Designing a minibinder for a cyanobacterial DUF309 protein

The binder covers a mostly helical surface of a DUF309 domain-containing protein from Cyanophyceae, where nonpolar side chains lie among polar and charged ones. All structures and binding effects described here are computed, and none has been checked by experiment.

Target sequence: MPPEFWQGVEQFNTGQFYACHDTLEALWIEALEPEKTLYQGILQVAVALYHLGNSNLRGATILLGEGCNRLRRYPSVFAGIDIDEFLDQSIALLKVLQYSQPESIVNLKLGEDAAFPIPRIVLVD

Starting binder, 67 residues: RRESVERFRRYLRRRPGSIEDAIDMIRTFLYILLPDPDEADELSQELAAAVRNGDSAAQEDVLRRAA

Predicted structure:
């Protein structure tokens, strides 16, 4: 994987979701498979979290769902990433967003409620 | 944001031979760029039509409106 990919991973894992998106988008535009869909899936989750932090529930839900669908295409471990764990965390958040009332989401704060943990990209040694 | 639009504009000019691949990337890009999914869906349909028709002016118009 290019160094920029790992920069994007670190940006994601430190909550810099817009920066993560910008880094991975630059890779995605020029990428070929199998990396293109991986970049797309991760960056869609990052932008979903960015929108969720800005109280855009509908946009966050759509992007999170699409990101999860891209990540499902990969084996449990790919490119040194524990895909299954990242996907499980992302699906857990997606379910919260899908079943929550809009009024409840207005006060949602990522990482401040044990029910809404922020997905993390988990590396495999 | 302007950097993202400029990168995507360059992709569309270079555009690979598969129209279907370009349309998938258009939809993905606009859902990322636009927080309102109704607006994203509308503009993605317009941009896809412009790409199918080879209408560079219409493509630029949609990209300007999305930015």
């Amino acid at each position: 994987m290019p160094p920029e990919f790992w920069q994007g991973v670190e940006q994601f894992n430190t909550g810099q979701f817009y920066a993560c998106h910008d880094t991975l988008e630059a890779l995605w535009i020029e990428a070929l498979e199998p990396e293109k869909t991986l970049y797309q899936g991760i960056l869609q989750v990052a932008v979903a979290l960015y929108h969720l932090g800005n109280s855009n529930l509908r946009g966050a839900t759509i992007l999170l769902g699409e990101g999860c669908n891209r990540l499902r295409r990969y084996p449990s471990v790919f490119a040194g990433i524990d895909i299954d764990e990242f996907l499980d965390q992302s699906i857990a958040l997606l379910k919260v967003l899908q079943y929550s009332q809009p009024e409840s989401i207005v006060n949602l704060k990522l990482g401040e409620d044990a029910a809404f943990p922020i997905p993390r990209i988990v590396l495999v040694d | 944001r302007r950097e993202s639009v400029e990168r995507f504009r360059r992709y569309l000019r270079r555009r690979p031979g598969s129209i279907e691949d370009a349309i998938d990337m258009i939809r993905t890009f606009l859902y990322i760029l636009l927080p309102d999914p109704d607006e994203a869906d509308e503009l993605s349909q317009e941009l896809a039509a412009a790409v199918r028709n080879g209408d560079s002016a219409a493509q630029e118009d949609v990209l300007r409106r999305a930015a």

Each design modifies the reference, the best binder so far, and its changes are kept only if it becomes the new reference. Residues belong to the binder unless identified as the target's.

What does glutamate in place of Ile32 do?

Prediction: The change is expected to hurt. Ile32, in helix 2, rests against the target's Leu43 and Val47, and with glutamate the binder has no reliable placement. Burying a charge against these nonpolar residues is probably costly.

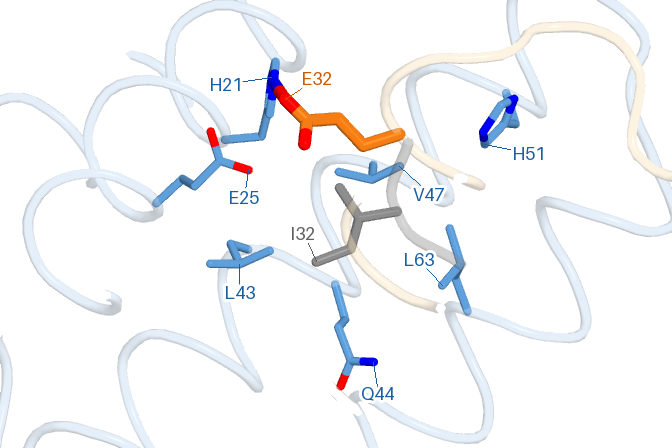
Glutamate (orange) in place of Ile32 (gray), with target residues including Leu43 and Val47 in blue. Each close-up shows one of several predicted models, with close polar atoms joined by dashes; the discussion ignores those that don't recur across predictions.

How does glutamate in place of Asp36 fare?

Prediction: It is predicted to be tolerated, without benefit, so the reference stays. Neither acid makes a lasting target contact from this loop position. Ile32 gains packing against the target's His21, to no evident effect.

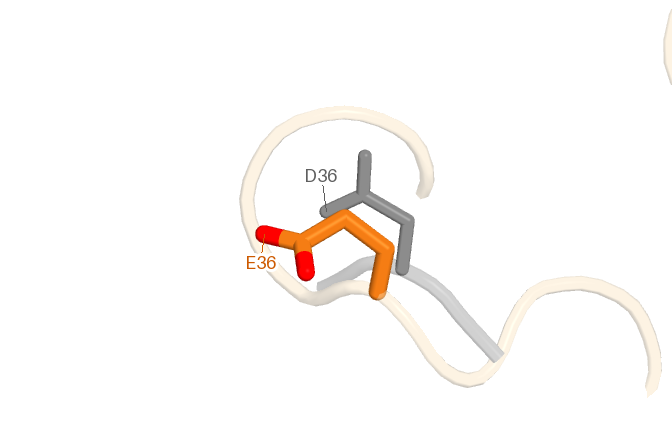
Glutamate in place of Asp36, with no target residue close enough to show.

What follows from asparagine in place of Phe29 and arginine in place of Ile32?

Prediction: The design is predicted to bind worse. In helix 2, Phe29 grazes the target's Glu25 and Trp28, while Ile32 meets its Leu43 and Val47. Making both polar plausibly spoils a nonpolar face, though the modeled complex is too uncertain to show how.

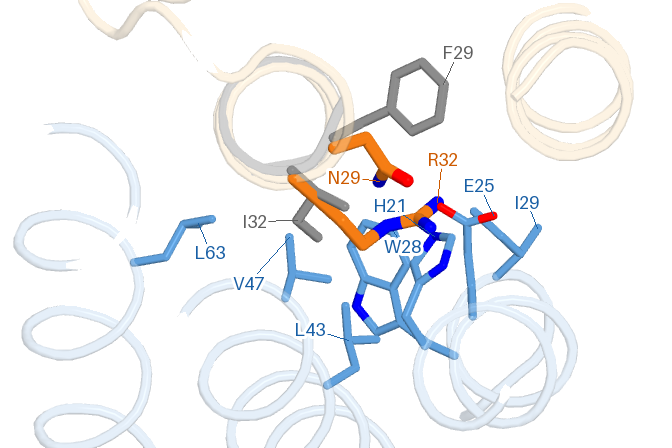
Asparagine in place of Phe29 and arginine in place of Ile32, overlaid near target Trp28, Leu43 and Val47.

What about lysine in place of both Arg7 and Phe8, with tyrosine in place of Phe29?

Prediction: Predicted binding is reduced, and no convincing complex forms. In helix 1, Arg7 makes salt bridges to the target's Asp22 and Glu25, and Phe8 brushes its Ile29. Lysine keeps arginine's charge with less reach but is a poor substitute for an aromatic ring. Any of the changes could be responsible.

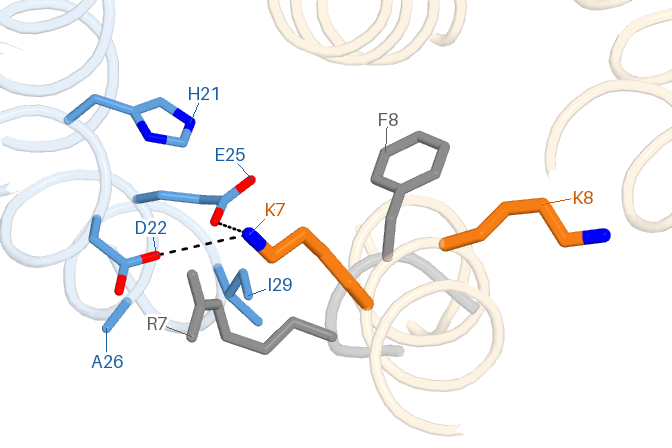
Lysine in place of Arg7 and Phe8, near target Asp22, Glu25 and Ile29.

How does the binder respond to tyrosine in place of Phe29, glutamine in place of Asp36 and arginine in place of Asp38?

Prediction: The combination is computed to be unfavorable. Asp38, in helix 3, pairs with the target's Arg58, which an arginine would likely repel. The binder's position becomes uncertain, however, and the other changes may contribute.

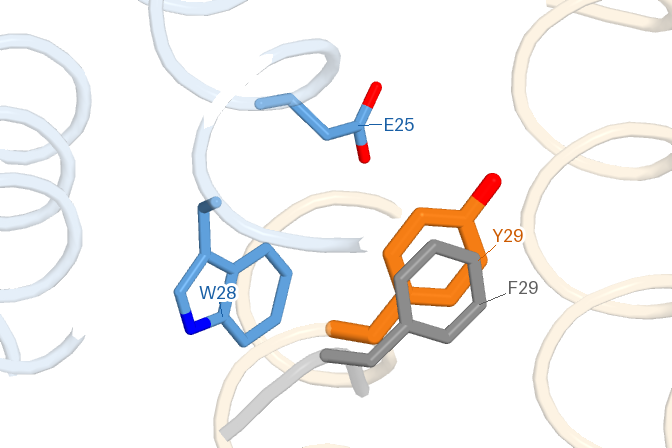
Tyrosine in place of Phe29, beside target Glu25 and Trp28.

What happens with lysine in place of Phe8, leucine in place of Met25 and glutamate in place of Pro37?

Prediction: Together they are predicted to be damaging, leaving no dependable binding geometry. Met25 in helix 2 lies against the target's Trp28 and Ile29, and Pro37 in helix 3 against its Arg58 and Ile62. Packing may suffer at either site or around Phe8.

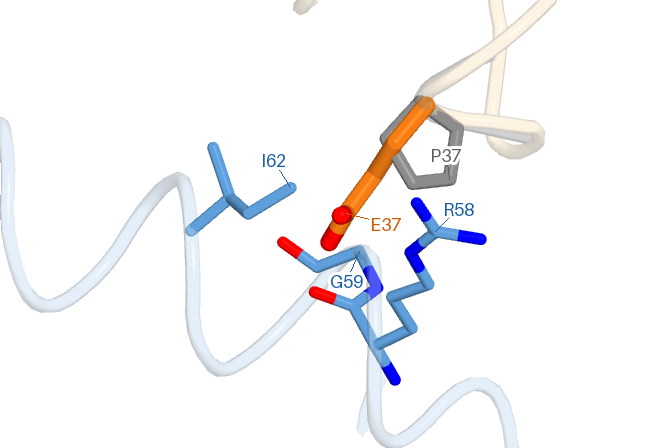
Glutamate in place of Pro37, overlaid near target Arg58, Gly59 and Ile62.

What comes of histidine in place of Arg7, arginine in place of Tyr31 and glutamine in place of Ala48?

Prediction: This design is predicted to bind better and becomes the reference. His7 gives up arginine's salt bridges, keeps contact with target Ala26 and adds target Ile29. In helix 2, where Tyr31 leaned on target Ile62, Arg31 forms a salt bridge to target Glu66, which Arg27 releases. Position 48 in helix 3 stays out of contact. Met25 now also meets target Lys36, and Phe29 settles against target Trp28. The overall fit may be closer, but no single change can be credited.

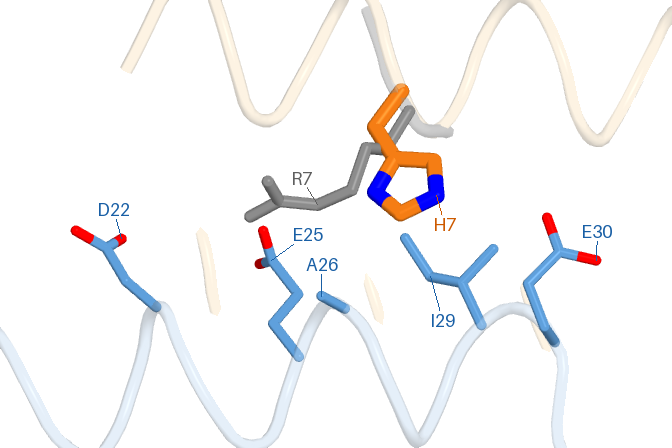
Histidine in place of Arg7, among target Asp22, Glu25, Ala26, Ile29 and Glu30.

How do methionine in place of Thr28 and tyrosine in place of Arg31 affect binding?

Prediction: They are expected to hurt badly, and the binder no longer docks convincingly. Thr28, in helix 2, fits against the target's Trp28 and Gln40, where methionine may be too long. Tyrosine also lacks the charge to pair with target Glu66.

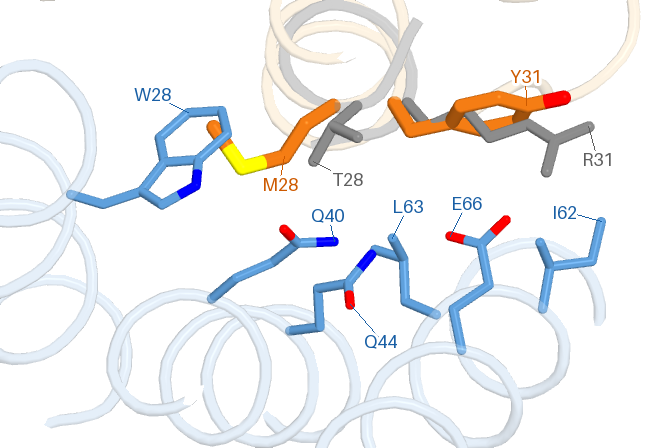
Methionine in place of Thr28 and tyrosine in place of Arg31, overlaid near target Trp28, Gln40 and Glu66.

What is the effect of asparagine in place of Ile32?

Prediction: Predicted binding is reduced. In this reference, Ile32 nestles against the target's Trp28, Leu43 and Gln44. With asparagine the binder sits differently, and Asn32 hydrogen-bonds to the target's Glu33, Arg73, Tyr74 and Pro34 backbone. As with glutamate, a polar group seems ill suited to the original site.

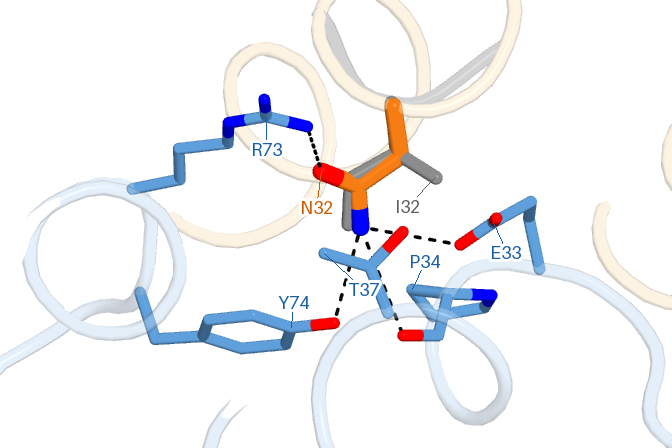
Asparagine in place of Ile32, with target Glu33, Pro34, Thr37, Arg73 and Tyr74.

And glutamate in place of Arg13?

Prediction: The change is predicted to be advantageous and is carried forward. Neither side chain holds a target contact from this helix 1 position, so the contacts do not explain the gain.

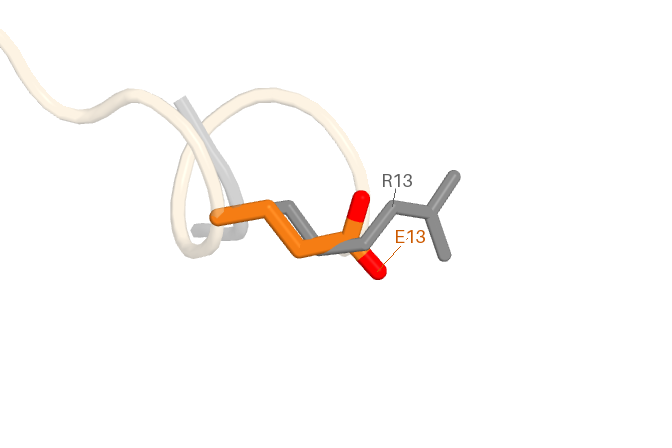
Glutamate in place of Arg13, with no target residue nearby.

What results from phenylalanine in place of Leu30, leucine in place of Ile32 and glutamate in place of Arg64?

Prediction: The design is predicted to bind worse. Leu32 keeps isoleucine's partners and adds target Val47, but Arg31 loses its packing against target Ile62. Positions 30 in helix 2 and 64 in helix 4 remain off the interface. Helix 2 may sit less well, though the cause cannot be assigned to one change.

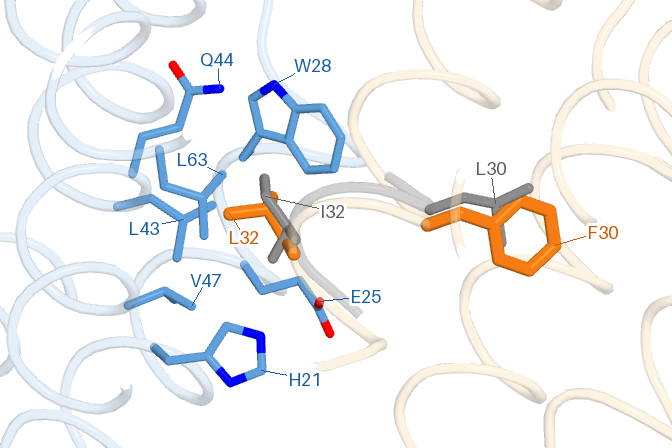
Leucine in place of Ile32 and phenylalanine in place of Leu30, with target Trp28, Leu43 and Val47.

What do threonine in place of Ser4, arginine in place of Ser18 and alanine in place of Pro35 do?

Prediction: They are computed to be strongly unfavorable, with no well-defined complex. Ser4 in helix 1 hydrogen-bonds to target Glu25, and the backbone of Pro35 to target Asn56, while loop residue Ser18 has no regular partner. Alanine might loosen the loop that proline stiffens, or threonine might disturb serine's bond.

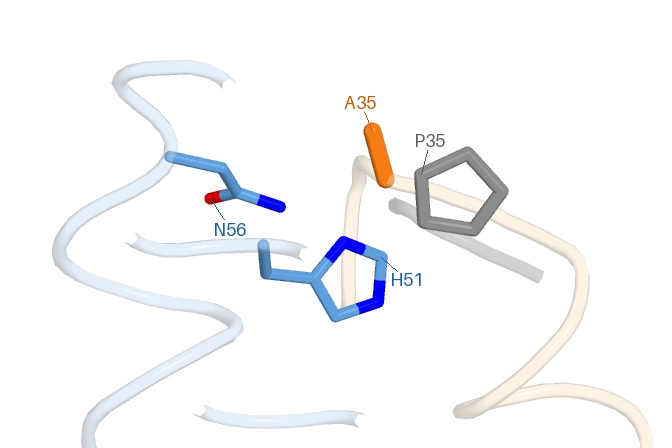
Alanine in place of Pro35, near target His51 and Asn56.

How does leucine in place of Met25 fare alone?

Prediction: It is predicted to be severely damaging. Met25 presses against the target's Trp28 and Lys36, and this one change leaves the binder without a reliable position. Both side chains are nonpolar, so shape probably matters: flexible, unbranched methionine may reach where forked leucine cannot.

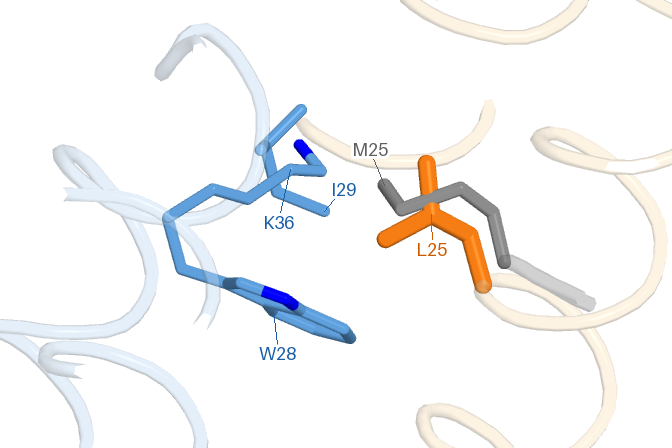
Leucine in place of Met25, beside target Trp28, Ile29 and Lys36.

What about isoleucine in place of Leu34 with glutamine in place of Pro37?

Prediction: Predicted binding is greatly reduced, and the arrangement of the complex becomes doubtful. Loop residue Leu34 only skims target His51, whereas Pro37 sits against target Arg58 and Ile62. Losing the compact proline ring is a plausible cause, but its effect is not isolated.

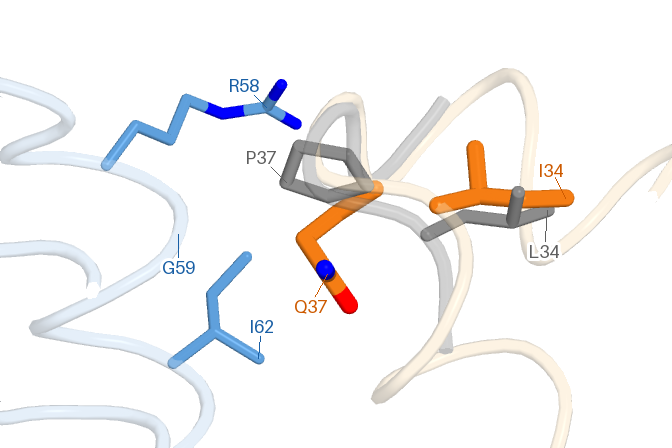
Glutamine in place of Pro37 and isoleucine in place of Leu34, overlaid near target Arg58 and Ile62.

What happens with alanine in place of Glu3 and valine in place of Ala22?

Prediction: The pair is expected to help, and both enter the reference. Neither position, in helices 1 and 2 respectively, engages the target steadily before or after, so the contacts offer no reason for the improvement.

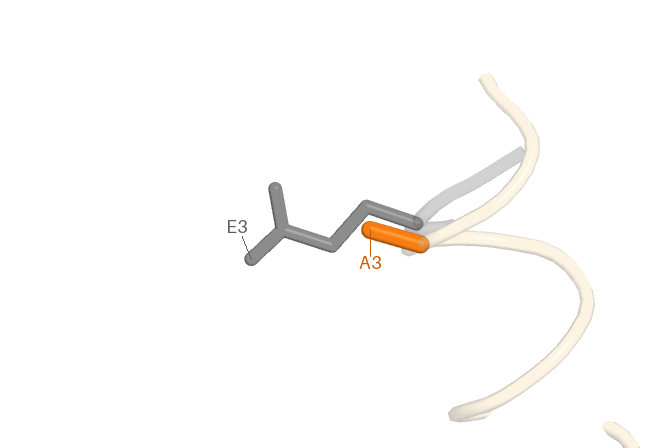
Alanine in place of Glu3, with no target residue in range.

How does the binder take valine in place of His7 together with leucine in place of Met25?

Prediction: It is predicted to bind far worse and cannot be placed with confidence. His7 lies against the target's Ala26 and Ile29 and hydrogen-bonds to its Glu30, a bond valine's side chain cannot make. Met25 contacts the target's Trp28, Ile29 and Lys36. Since leucine alone is already predicted to be very damaging there, valine's own cost is unknown.

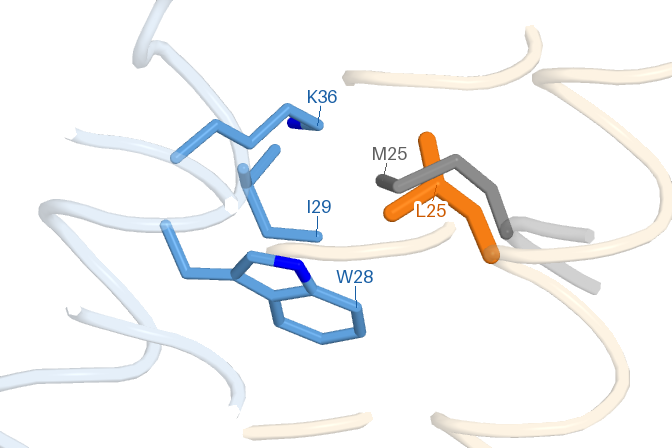
Leucine in place of Met25, with target Trp28, Ile29 and Lys36.

What does proline in place of Ser18 do?

Prediction: Predicted binding is essentially unchanged, and serine stays. Neither residue has a persistent target contact, and the loop apparently accommodates the stiffer proline.

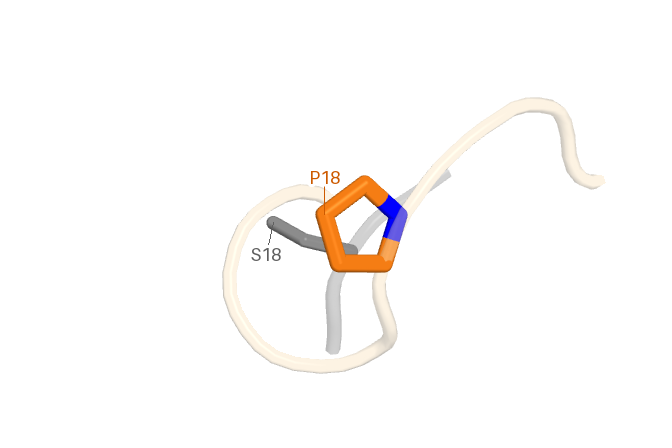
Proline in place of Ser18, with no target residue close by.

What follows from arginine in place of Asp21?

Prediction: The change is computed to be favorable and is kept. Asp21, in helix 2, has no steady partner on the target, and Arg21 only grazes target Lys36, a like charge that hardly explains the gain. Phe29 gains packing against target Glu25, so the benefit may be indirect.

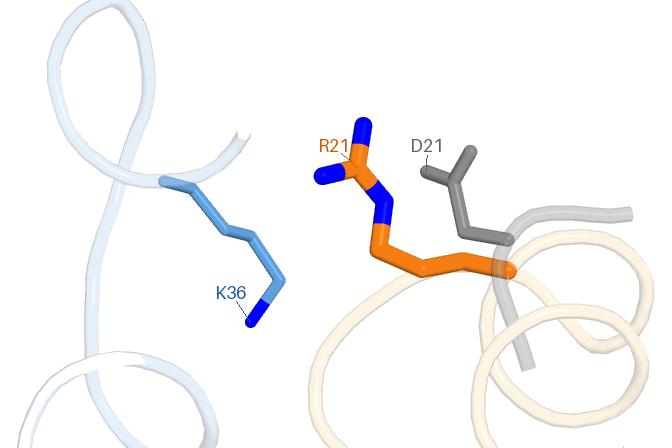
Arginine in place of Asp21, near target Lys36.

What comes of isoleucine in place of Met25, leucine in place of Thr28 and tyrosine in place of Pro37?

Prediction: The set is predicted to be highly damaging, yielding no trustworthy complex. Met25 and Thr28 both lean on target Trp28, and Pro37 on target Arg58 and Ile62. Branching at position 25 or extra bulk at 28 or 37 could each upset the fit.

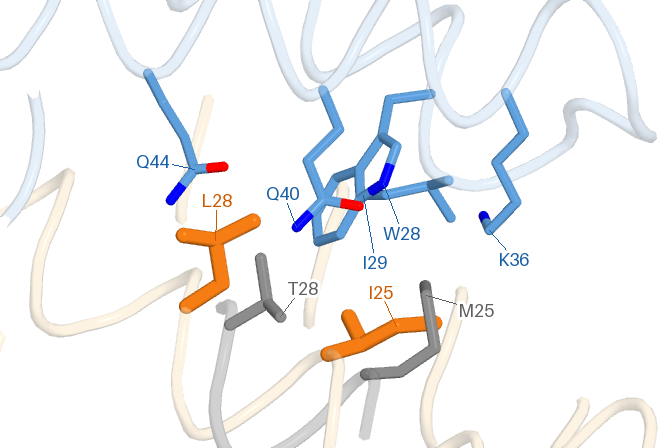
Isoleucine in place of Met25 and leucine in place of Thr28, near target Trp28, Lys36 and Gln40.

The best design overall is the reference that gains Arg21. It also carries Ala3, His7, Glu13, Val22, Arg31 and Gln48, has a confidently modeled interface, and is predicted to bind far better than the starting binder.

Final sequence: RRASVEHFRRYLERRPGSIERVIDMIRTFLRILLPDPDEADELSQELQAAVRNGDSAAQEDVLRRAA

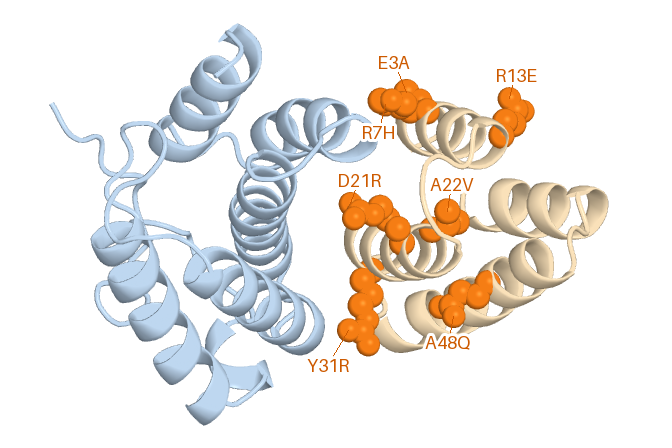
The final complex, with the target pale blue, the binder pale orange and side chains that differ from the start as orange spheres.

The predictions favor a binder whose helix 2 fits closely around the target's Trp28 and Leu43. The clearest evidence supports flexible methionine at position 25 and nonpolar isoleucine at 32. Small Thr28 and aromatic Phe29 complete this face, although they are changed only in combinations.

Around that center, the favored model pairs Arg14 with target Glu30, Arg31 with target Glu66 and Asp38 with target Arg58. Ser4 and His7 supply hydrogen bonds to the target's Glu25 and Glu30, and Tyr11 covers its Ile29. The Pro35 backbone bonds to target Asn56, and compact Pro37 rests on target Arg58 and Ile62.

The predictions argue against polar residues at 32 and branched ones at 25, and more tentatively against added bulk at 28, replacing either proline or reversing the charge at 38. They leave room for gains at positions with little or no target contact, even where the structures suggest no clear reason.